The target is the UPF0122 protein GX060_08955 from a Bacillota bacterium, possibly a single domain of it.

Target sequence: MEHFIRVYQLFSFYGQLLTEKQRLAVEWYFGHDLSLAEIASELGISRQAVHDLLKRAEQTLTAYEEKLGLAESYARRQEQLAKLDQLLKQLRDDEADPRWQQVFALLAELSK

Starting antibody Fv, with heavy (HC) and light (LC) chains each numbered sequentially: VH: QVQLQQPGAELVKPGASVKLSCKASGYTFTRNYIHWVKQRPGHGLEWIGEISLNTGRTNYNEKIQKKATLTADKSSSTAFMQLSSLTSEDSAVYYCARAAKYGIMDVWGAGTTVTVSS VL: DILLTQSPAILSVSPGERVSFSCRASQSVGKELHWYQQRTNGSPRLLIKYASESVSGIPSRFSGSGSGTDFTLSINSVESEDIANYYCQQLESYPYTFGSGTKLEIK

Here is the predicted structure of the unmutated complex.
């Protein structure tokens, strides 16, 4: 997974726990593809300060995920839902398919 | 792995224009700025500008005469630089370079040698 | 523009010697100073980022130091493959600028 995608995923879970300047910098850099120099101009600070701001924000987001695991848990659930969807589509093609037990097992896992 | 492909040479006449290409491979979905850098024979390196392949945003070196227009085609992952009204001072090698995390130029193309002949 | 002054313009050394390249900025660039190697007929290659950070695939004999306005690139034991021009670059402010370069020659 590309580093930029990972940071933005963590931002979707933990972004409200960042400072306002950190949130703006992350959103502009990862969400809007602004350069560090462009963000520096918008915030009225040096480019090095923007770099430090983004580096600290990334570290903070990573630390939250190490303790809370929300992004990992969401990814696991999405994988289970995708498997369930595939099984349901296969069963739609057959009236008496023994795969109903797999369907109910996946539903039980998702309900936990 | 990111690679940048540039044509090797362009021979052009004074007063004409040329459009240089820089094709990126090994691409990413979220961050893809391409820098352009000029190097005249026996001279150092001069930053021309940058463009985002994702959004088309540009930043130019405003302290030099405006010769370059940067464009991008996201679907082909190709950045372009058009140089206009060419003179002998535009004879140079033109590099493209990818902006890595936080803007560092970590991957460079082989450069295109532009020769403006009278 | 932030002017980067590199000195000397030419370094001539014997194989195995330690060499240092100087780069001075006309105003502070913090640690937004990066070093490149360019061999004859080659593209620039990133050697050191953020003044002192190593780059994957670059021999450990290359190191960097400094912050603000005064920066140094060092090779602790020069090899024949190190014959090249060396450039510093700042990314602190537009326009981005490169130093004038230092050519390394082997005696």
């Amino acid at each position: 997974m590309e580093h930029f995608i990972r940071v933005y995923q963590l931002f979707s879970f933990y972004g409200q726990l960042l400072t306002e300047k950190q949130r703006l910098a992350v959103e502009w850099y990862f969400g809007h593809d602004l350069s560090l120099a462009e963000i520096a101009s918008e915030l009225g600070i040096s480019r090095q300060a923007v770099h430090d701001l983004l580096k600290r924000a990334e570290q903070t987001l990573t630390a939250y995920e190490e303790k809370l695991g929300l992004a990992e848990s969401y990814a696991r659930r999405q994988e289970q839902l995708a498997k369930l969807d595939q099984l349901l589509k296969q069963l739609r093609d057959d009236e008496a398919d023994p795969r109903w037990q797999q369907v109910f097992a996946l539903l039980a896992e998702l309900s936990k | 792995q990111v690679q940048l492909q540039q044509p090797g040479a362009e021979l052009v006449k004074p007063g004409a224009s040329v459009k240089l290409s820089c094709k990126a491979s090994g691409y990413t979905f979220t961050r893809n700025y391409i820098h352009w850098v000029k190097q005249r024979p026996g001279h150092g390196l001069e930053w021309i500008g940058e463009i985002s392949l994702n959004t088309g945003r540009t930043n130019y070196n405003e302290k030099i005469q405006k010769k370059a227009t940067l464009t991008a085609d996201k679907s082909s992952s190709t950045a372009f630089m058009q140089l206009s009204s060419l003179t002998s001072e535009d004879s140079a090698v033109y590099y493209c370079a990818r902006a890595a995390k936080y803007g560092i130029m970590d991957v460079w193309g082989a450069g295109t040698t532009v020769t403006v002949s009278s | 523009d932030i002017l980067l002054t590199q000195s000397p313009a030419i370094l001539s050394v014997s194989p195995g010697e330690r060499v240092s390249f100087s780069c001075r900025a006309s105003q502070s660039v913090g640690k937004e100073l990066h070093w490149y190697q360019q061999r004859t007929n080659g593209s620039p290659r990133l050697l050191i980022k953020y003044a002192s950070e190593s780059v994957s695939g670059i021999p450990s004999r290359f190191s960097g130091s400094g912050s603000g306005t005064d920066f140094t690139l060092s090779i602790n034991s020069v090899e024949s493959e190190d014959i090249a021009n060396y450039y510093c670059q700042q990314l602190e402010s537009y326009p981005y600028t490169f130093g004038s370069g230092t050519k390394l020659e082997i005696k």

All structures and binding effects here are computed estimates that no experiment has tested.

## Step 1: LC Y50W

My guess from the models is that LC Y50W, which enlarges an aromatic side chain in CDR-L2, weakens binding. Neither version settles reliably on the target, so contacts cannot explain the difference. We keep the starting design.

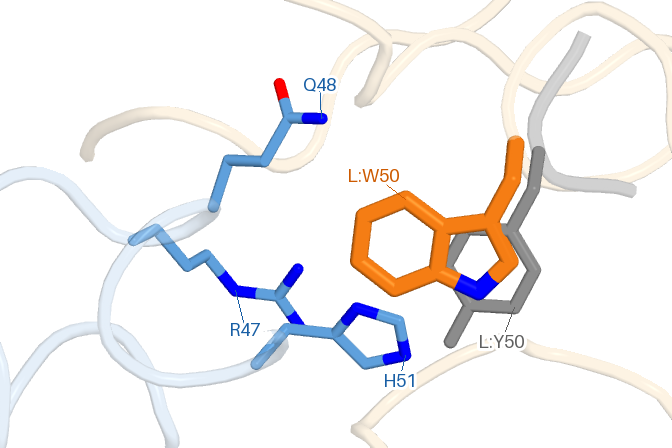
LC Y50W with target Arg47, Gln48 and His51; close-ups show the old side chain in gray, the new in orange and target residues in blue. Here and below, any dashes link polar atoms that lie close in one sampled model; only those that persist from model to model count as bonds in the text.

## Step 2: LC E92F

With LC E92F applied, predicted binding is reduced. This swap trades a CDR-L3 carboxylate for a hydrophobic ring, but the binding mode is uncertain both before and after. LC Glu92 stays.

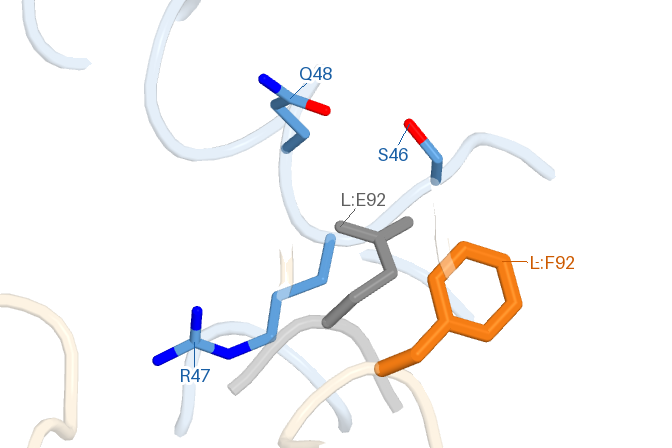
LC E92F with target Ser46, Arg47 and Gln48.

## Step 3: HC Y102L

The HC Y102L form is predicted to grip the target less tightly. CDR-H3 gives up an aromatic ring and a hydroxyl, though again there is no dependable placement to interpret. The swap is dropped.

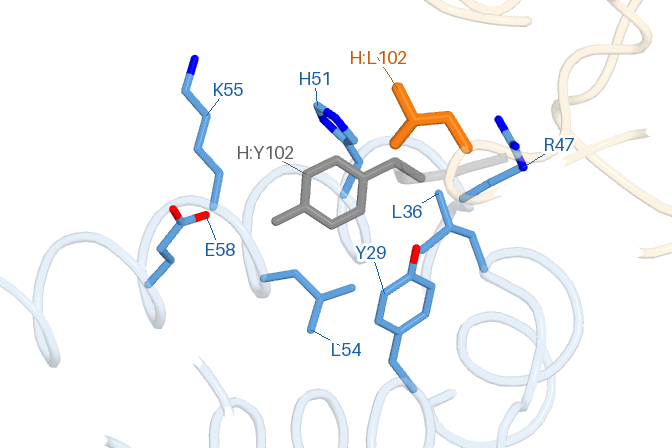
HC Y102L with target residues including Tyr29, His51 and Glu58.

## Step 4: HC Y33W

I expect that HC Y33W strengthens binding. The model now settles into a credible pose, with HC Trp33 in CDR-H1 resting against target Asp33. The broad indole may give that target loop a better surface to lie on. This becomes the best design so far.

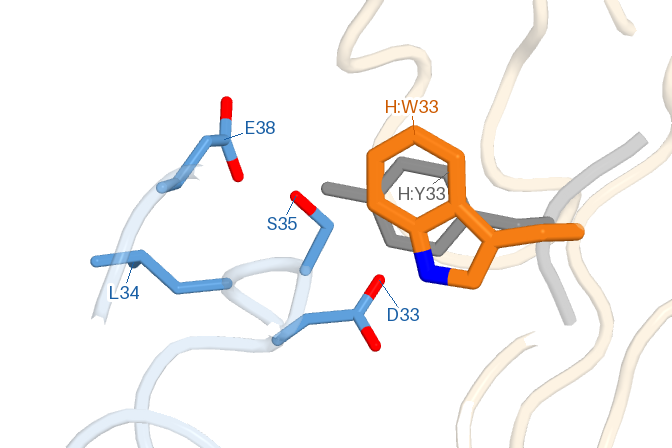
HC Y33W with target Asp33, Leu34, Ser35 and Glu38.

## Step 5: LC Y96L

With LC Y96L applied, modeled binding is diminished. LC Tyr96 in CDR-L3 only grazes target Ala37 and Arg47, yet leucine leaves the pose uncertain. Such light contact explains little; perhaps the tyrosine supports neighboring binder loops. We retain it.

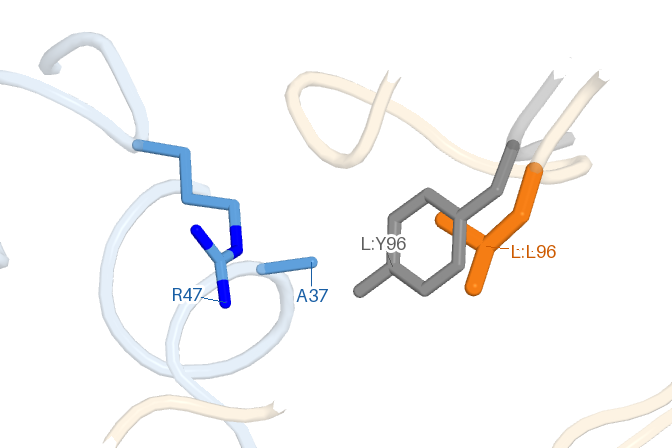
LC Y96L with target Ala37 and Arg47.

## Step 6: HC R57K

The HC R57K form is expected to hold the target less firmly. HC Arg57 in CDR-H2 lies against target Leu34 and forms a salt bridge with target Glu38; with lysine, the pose becomes unreliable. Charge alone seems insufficient, and arginine's flat guanidinium, with its richer hydrogen bonding, probably matters. Arginine stays.

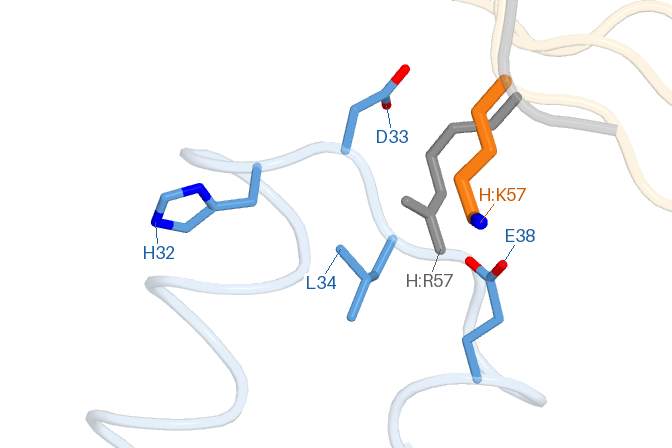
HC R57K with target His32, Asp33, Leu34 and Glu38.

## Step 7: LC Y50W

My guess from the models is that LC Y50W, now alongside HC Trp33, leaves binding about unchanged. LC Tyr50 packs against and hydrogen-bonds to target His51. Tryptophan keeps the packing and reaches target Gln48, but loses that bond, and LC Glu92 lets go of target Arg47. Gains and losses plausibly cancel, and the swap is not kept.

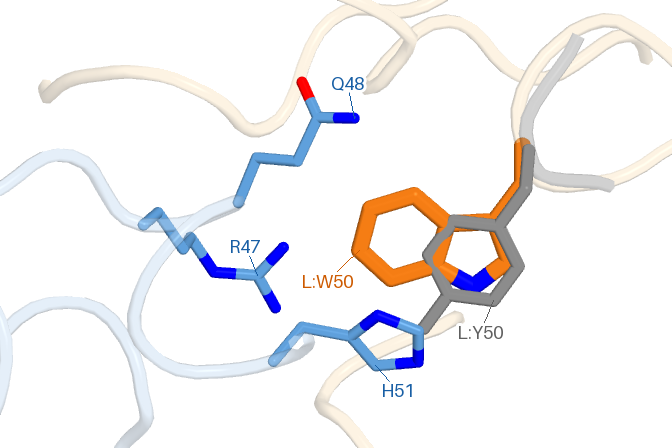
LC Y50W with target Arg47, Gln48 and His51.

## Step 8: LC E32D

With LC E32D applied, predicted binding is enhanced. The shorter CDR-L1 acid keeps its salt bridge to target Arg47 while giving up contact with target Gln48. Elsewhere, HC Trp33 reaches target Glu38 and the HC Gly103 backbone bonds to target Arg47, although other contacts lapse, including the LC Tyr50 hydrogen bond. Aspartate may hold the arginine in a more favorable position. This is now the best design so far.

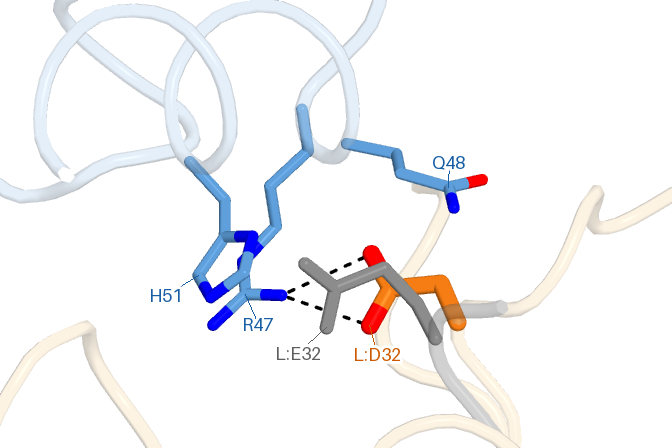
LC E32D with target Arg47, Gln48 and His51.

## Step 9: HC R31K, T55R, Y102M and LC L91K

The form carrying HC R31K, T55R and Y102M with LC L91K is predicted to grip far less tightly. No trustworthy pose remains. Previously, HC Arg31 engaged target Phe4 and Phe30, HC Thr55 brushed target His32 and Asp33, and LC Leu91 held target Arg47. HC Tyr102 packed against target His3, Tyr29, His51 and Leu54 and hydrogen-bonded to target Glu58. Losing that ring and placing lysine near an arginine are both plausible costs, but we cannot separate them. All are discarded.

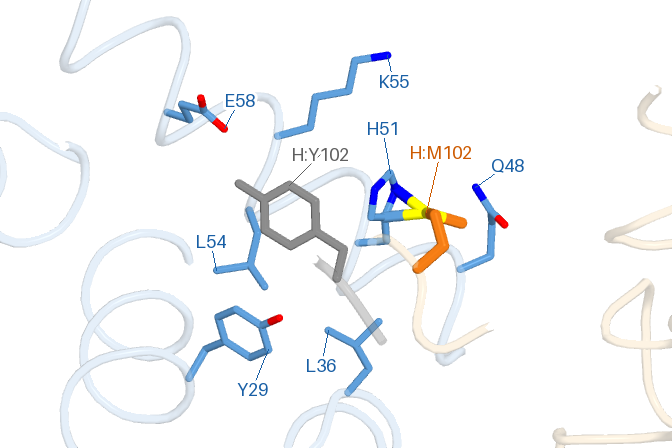
HC Y102M with target residues including Tyr29, His51, Leu54 and Glu58.

## Step 10: HC T55I, Y102W and LC L91V, Y96E

I expect that HC T55I and Y102W, together with LC L91V and Y96E, weaken binding. HC Ile55 packs against target Asp33, and HC Trp102 keeps broad contact but loses the hydrogen bond to target Glu58. LC Val91 still touches target Arg47 without the backbone bond, while LC Glu96 finds no lasting partner. The lost polar contacts may outweigh new ones, including those from LC Glu92, though no single swap can be blamed. None is kept.

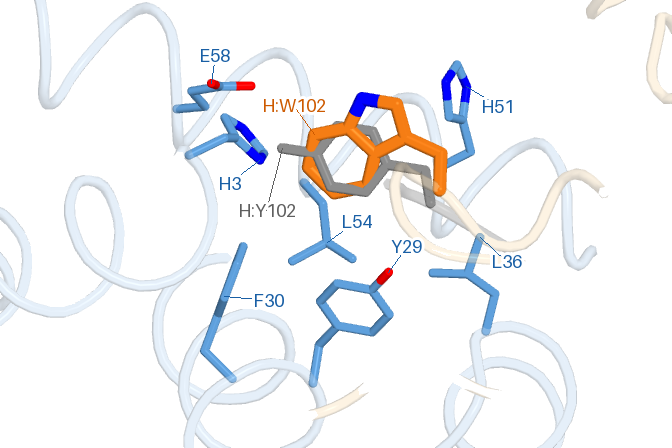
HC Y102W with target residues including His3, Tyr29, Phe30 and Glu58.

## Step 11: HC Y102I

With HC Y102I applied, computed binding is sharply reduced. The tyrosine's packing and hydrogen bonds give way to an uncertain pose. Together with the leucine result, this suggests that hydrophobicity is not enough: the site seems to suit a long, flat ring with a hydroxyl that reaches target Glu58. Tyrosine stays.

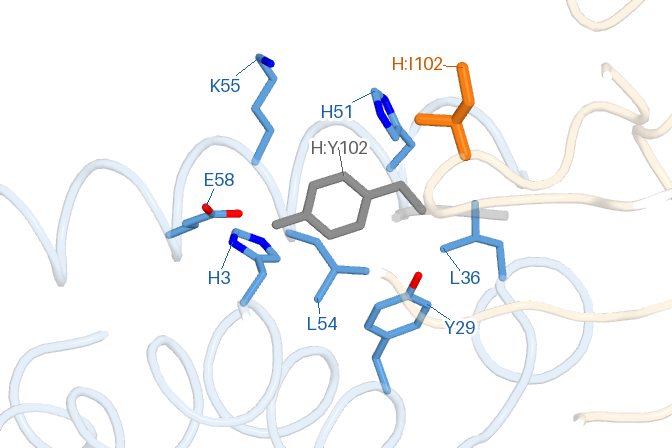
HC Y102I with target residues including Tyr29, His51, Leu54 and Glu58.

## Step 12: HC R31N

The HC R31N form is predicted to grip the target much more tightly. In CDR-H1, arginine packed against target Phe4 and bonded to the backbone of target Phe30. Asparagine instead bonds to the backbone of target Tyr29 and Leu34 and packs against target Tyr29 and Asp33. HC Asn54 also gains a hydrogen bond to target Asp33. A short amide, able to donate and accept hydrogen bonds, probably fits this loop more closely. We adopt it as the best design so far.

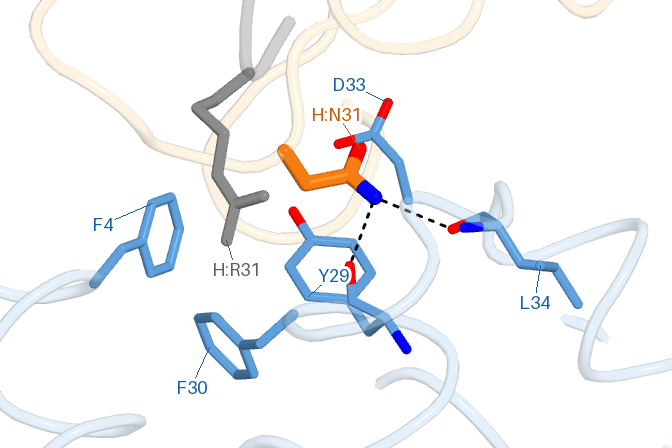
HC R31N with target Phe4, Tyr29, Phe30, Asp33 and Leu34.

## Step 13: HC K101T, I104P and LC G30E, Y50W

My guess from the models is that HC K101T and I104P, with LC G30E and Y50W, strengthen binding. HC Thr101 packs against target Tyr29, whereas lysine met target Phe4. HC Pro104 loses isoleucine's faint contact with target Arg47. LC Glu30 hydrogen-bonds to target Ser46 and packs against target Gln48, which glycine only skimmed. LC Trp50 spreads beyond target His51 to target Leu36, Arg47 and Gln48.

Broader light-chain contact may explain the gain, but credit belongs to the group, especially since LC Y50W alone did not help earlier. All carry forward in the best design so far.

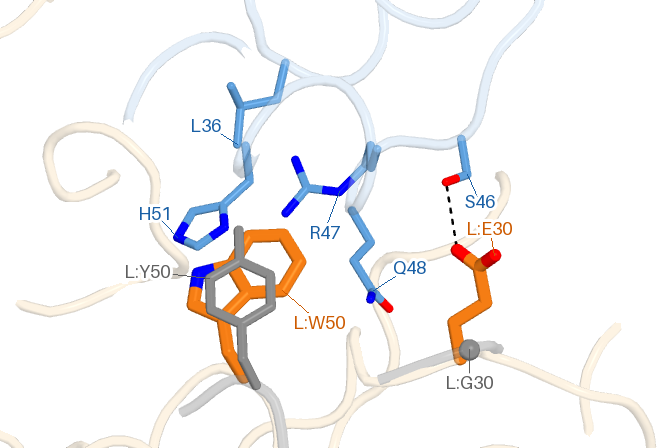
LC Y50W and G30E with target Leu36, Ser46, Arg47, Gln48 and His51.

## Step 14: HC F29L

With HC F29L applied, predicted binding is roughly maintained. Leucine in CDR-H1 keeps phenylalanine's contact with target Ile5 but loses target Glu2, while neighboring binder residues pick up contacts. An aromatic ring appears dispensable here. Without a clear gain, HC Phe29 stays.

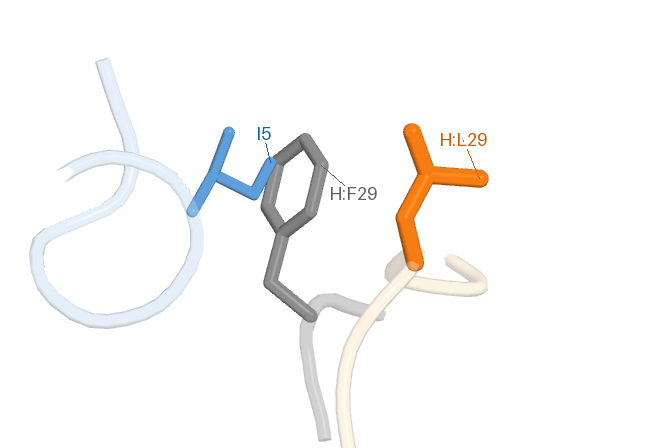
HC F29L with target Ile5, the old binder laid onto the new pose.

## Step 15: LC W50T

The LC W50T form is expected to grip far less tightly. Threonine just brushes target Gln48, where tryptophan covered target Leu36, Arg47, Gln48 and His51. Since tyrosine also served here, the likely need is a large aromatic surface. We keep tryptophan.

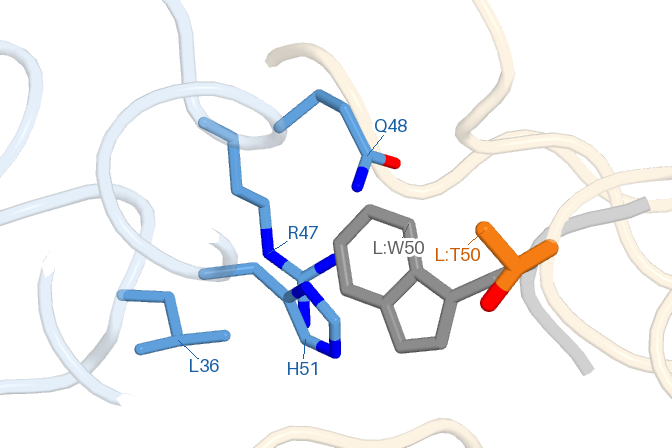
LC W50T with target Leu36, Arg47, Gln48 and His51.

## Step 16: LC Y96K

I expect that LC Y96K greatly weakens binding. Tyrosine's light contact with target Ala37 and Arg47 is replaced by a positive charge close to that arginine. Repulsion probably contributes, although neutral leucine also fared worse, so the tyrosine itself may matter. The swap is dropped.

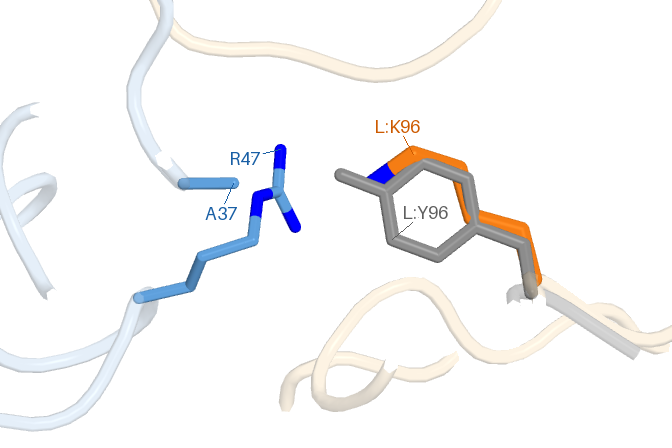
LC Y96K with target Ala37 and Arg47.

## Step 17: HC F29S, Y102F, G103A and LC Y96F

With HC F29S, Y102F and G103A and LC Y96F applied, modeled binding is reduced. HC Ser29 loses target Glu2 and Ile5, HC Ala103 loses glycine's slight contact with target Leu36, and LC Phe96 grazes only target Ala37. HC Phe102 packs against target His51, Leu54 and Lys55 but no longer engages target Tyr29 or Glu58. The missing hydroxyl may matter, but its effect is not isolated. None is kept.

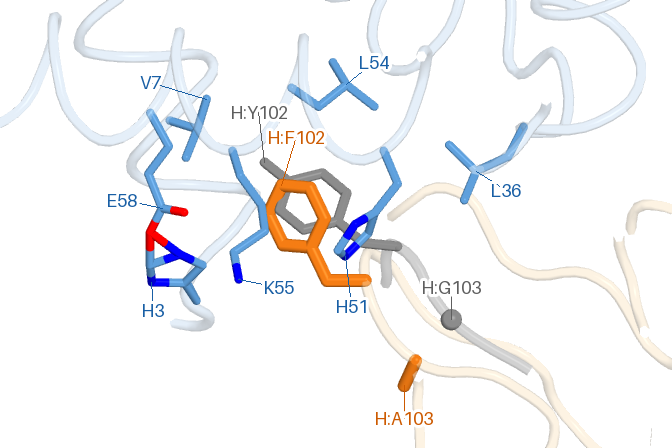
HC Y102F and G103A with target residues including Leu36, His51, Leu54 and Glu58.

## What the predictions favor

The best design overall comes from step 13 and carries HC R31N, Y33W, K101T and I104P with LC G30E, E32D and Y50W. Its interface is confidently modeled, and its predicted binding is far stronger than at the start.

Final sequence: VH: QVQLQQPGAELVKPGASVKLSCKASGYTFTNNWIHWVKQRPGHGLEWIGEISLNTGRTNYNEKIQKKATLTADKSSSTAFMQLSSLTSEDSAVYYCARAATYGPMDVWGAGTTVTVSS VL: DILLTQSPAILSVSPGERVSFSCRASQSVEKDLHWYQQRTNGSPRLLIKWASESVSGIPSRFSGSGSGTDFTLSINSVESEDIANYYCQQLESYPYTFGSGTKLEIK

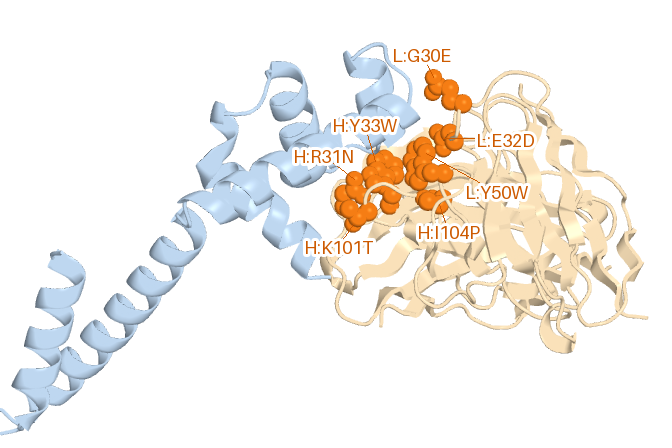
The final complex, with the target pale blue, the binder pale orange and side chains that differ from the start as orange spheres.

Along target residues 29 to 38, the predictions favor a short amide at HC 31, tryptophan at HC 33 and arginine at HC 57 to pair with target Glu38, with HC Asn54 bonding to target Asp33. They favor tyrosine at HC 102, packing between target Tyr29 and Leu54 and bonding to target Glu58. At HC 29, either phenylalanine or leucine can cover target Ile5.

Around target Arg47 and Gln48, they favor a short acid at LC 32, a large aromatic at LC 50 and tyrosine at LC 96. LC Leu91 and Glu30 add contacts, though neither was tested alone.

The models argue against aliphatic replacements at HC 102, lysine at HC 57, a small side chain at LC 50, and leucine at LC 96 or, more strongly, a lysine there beside target Arg47.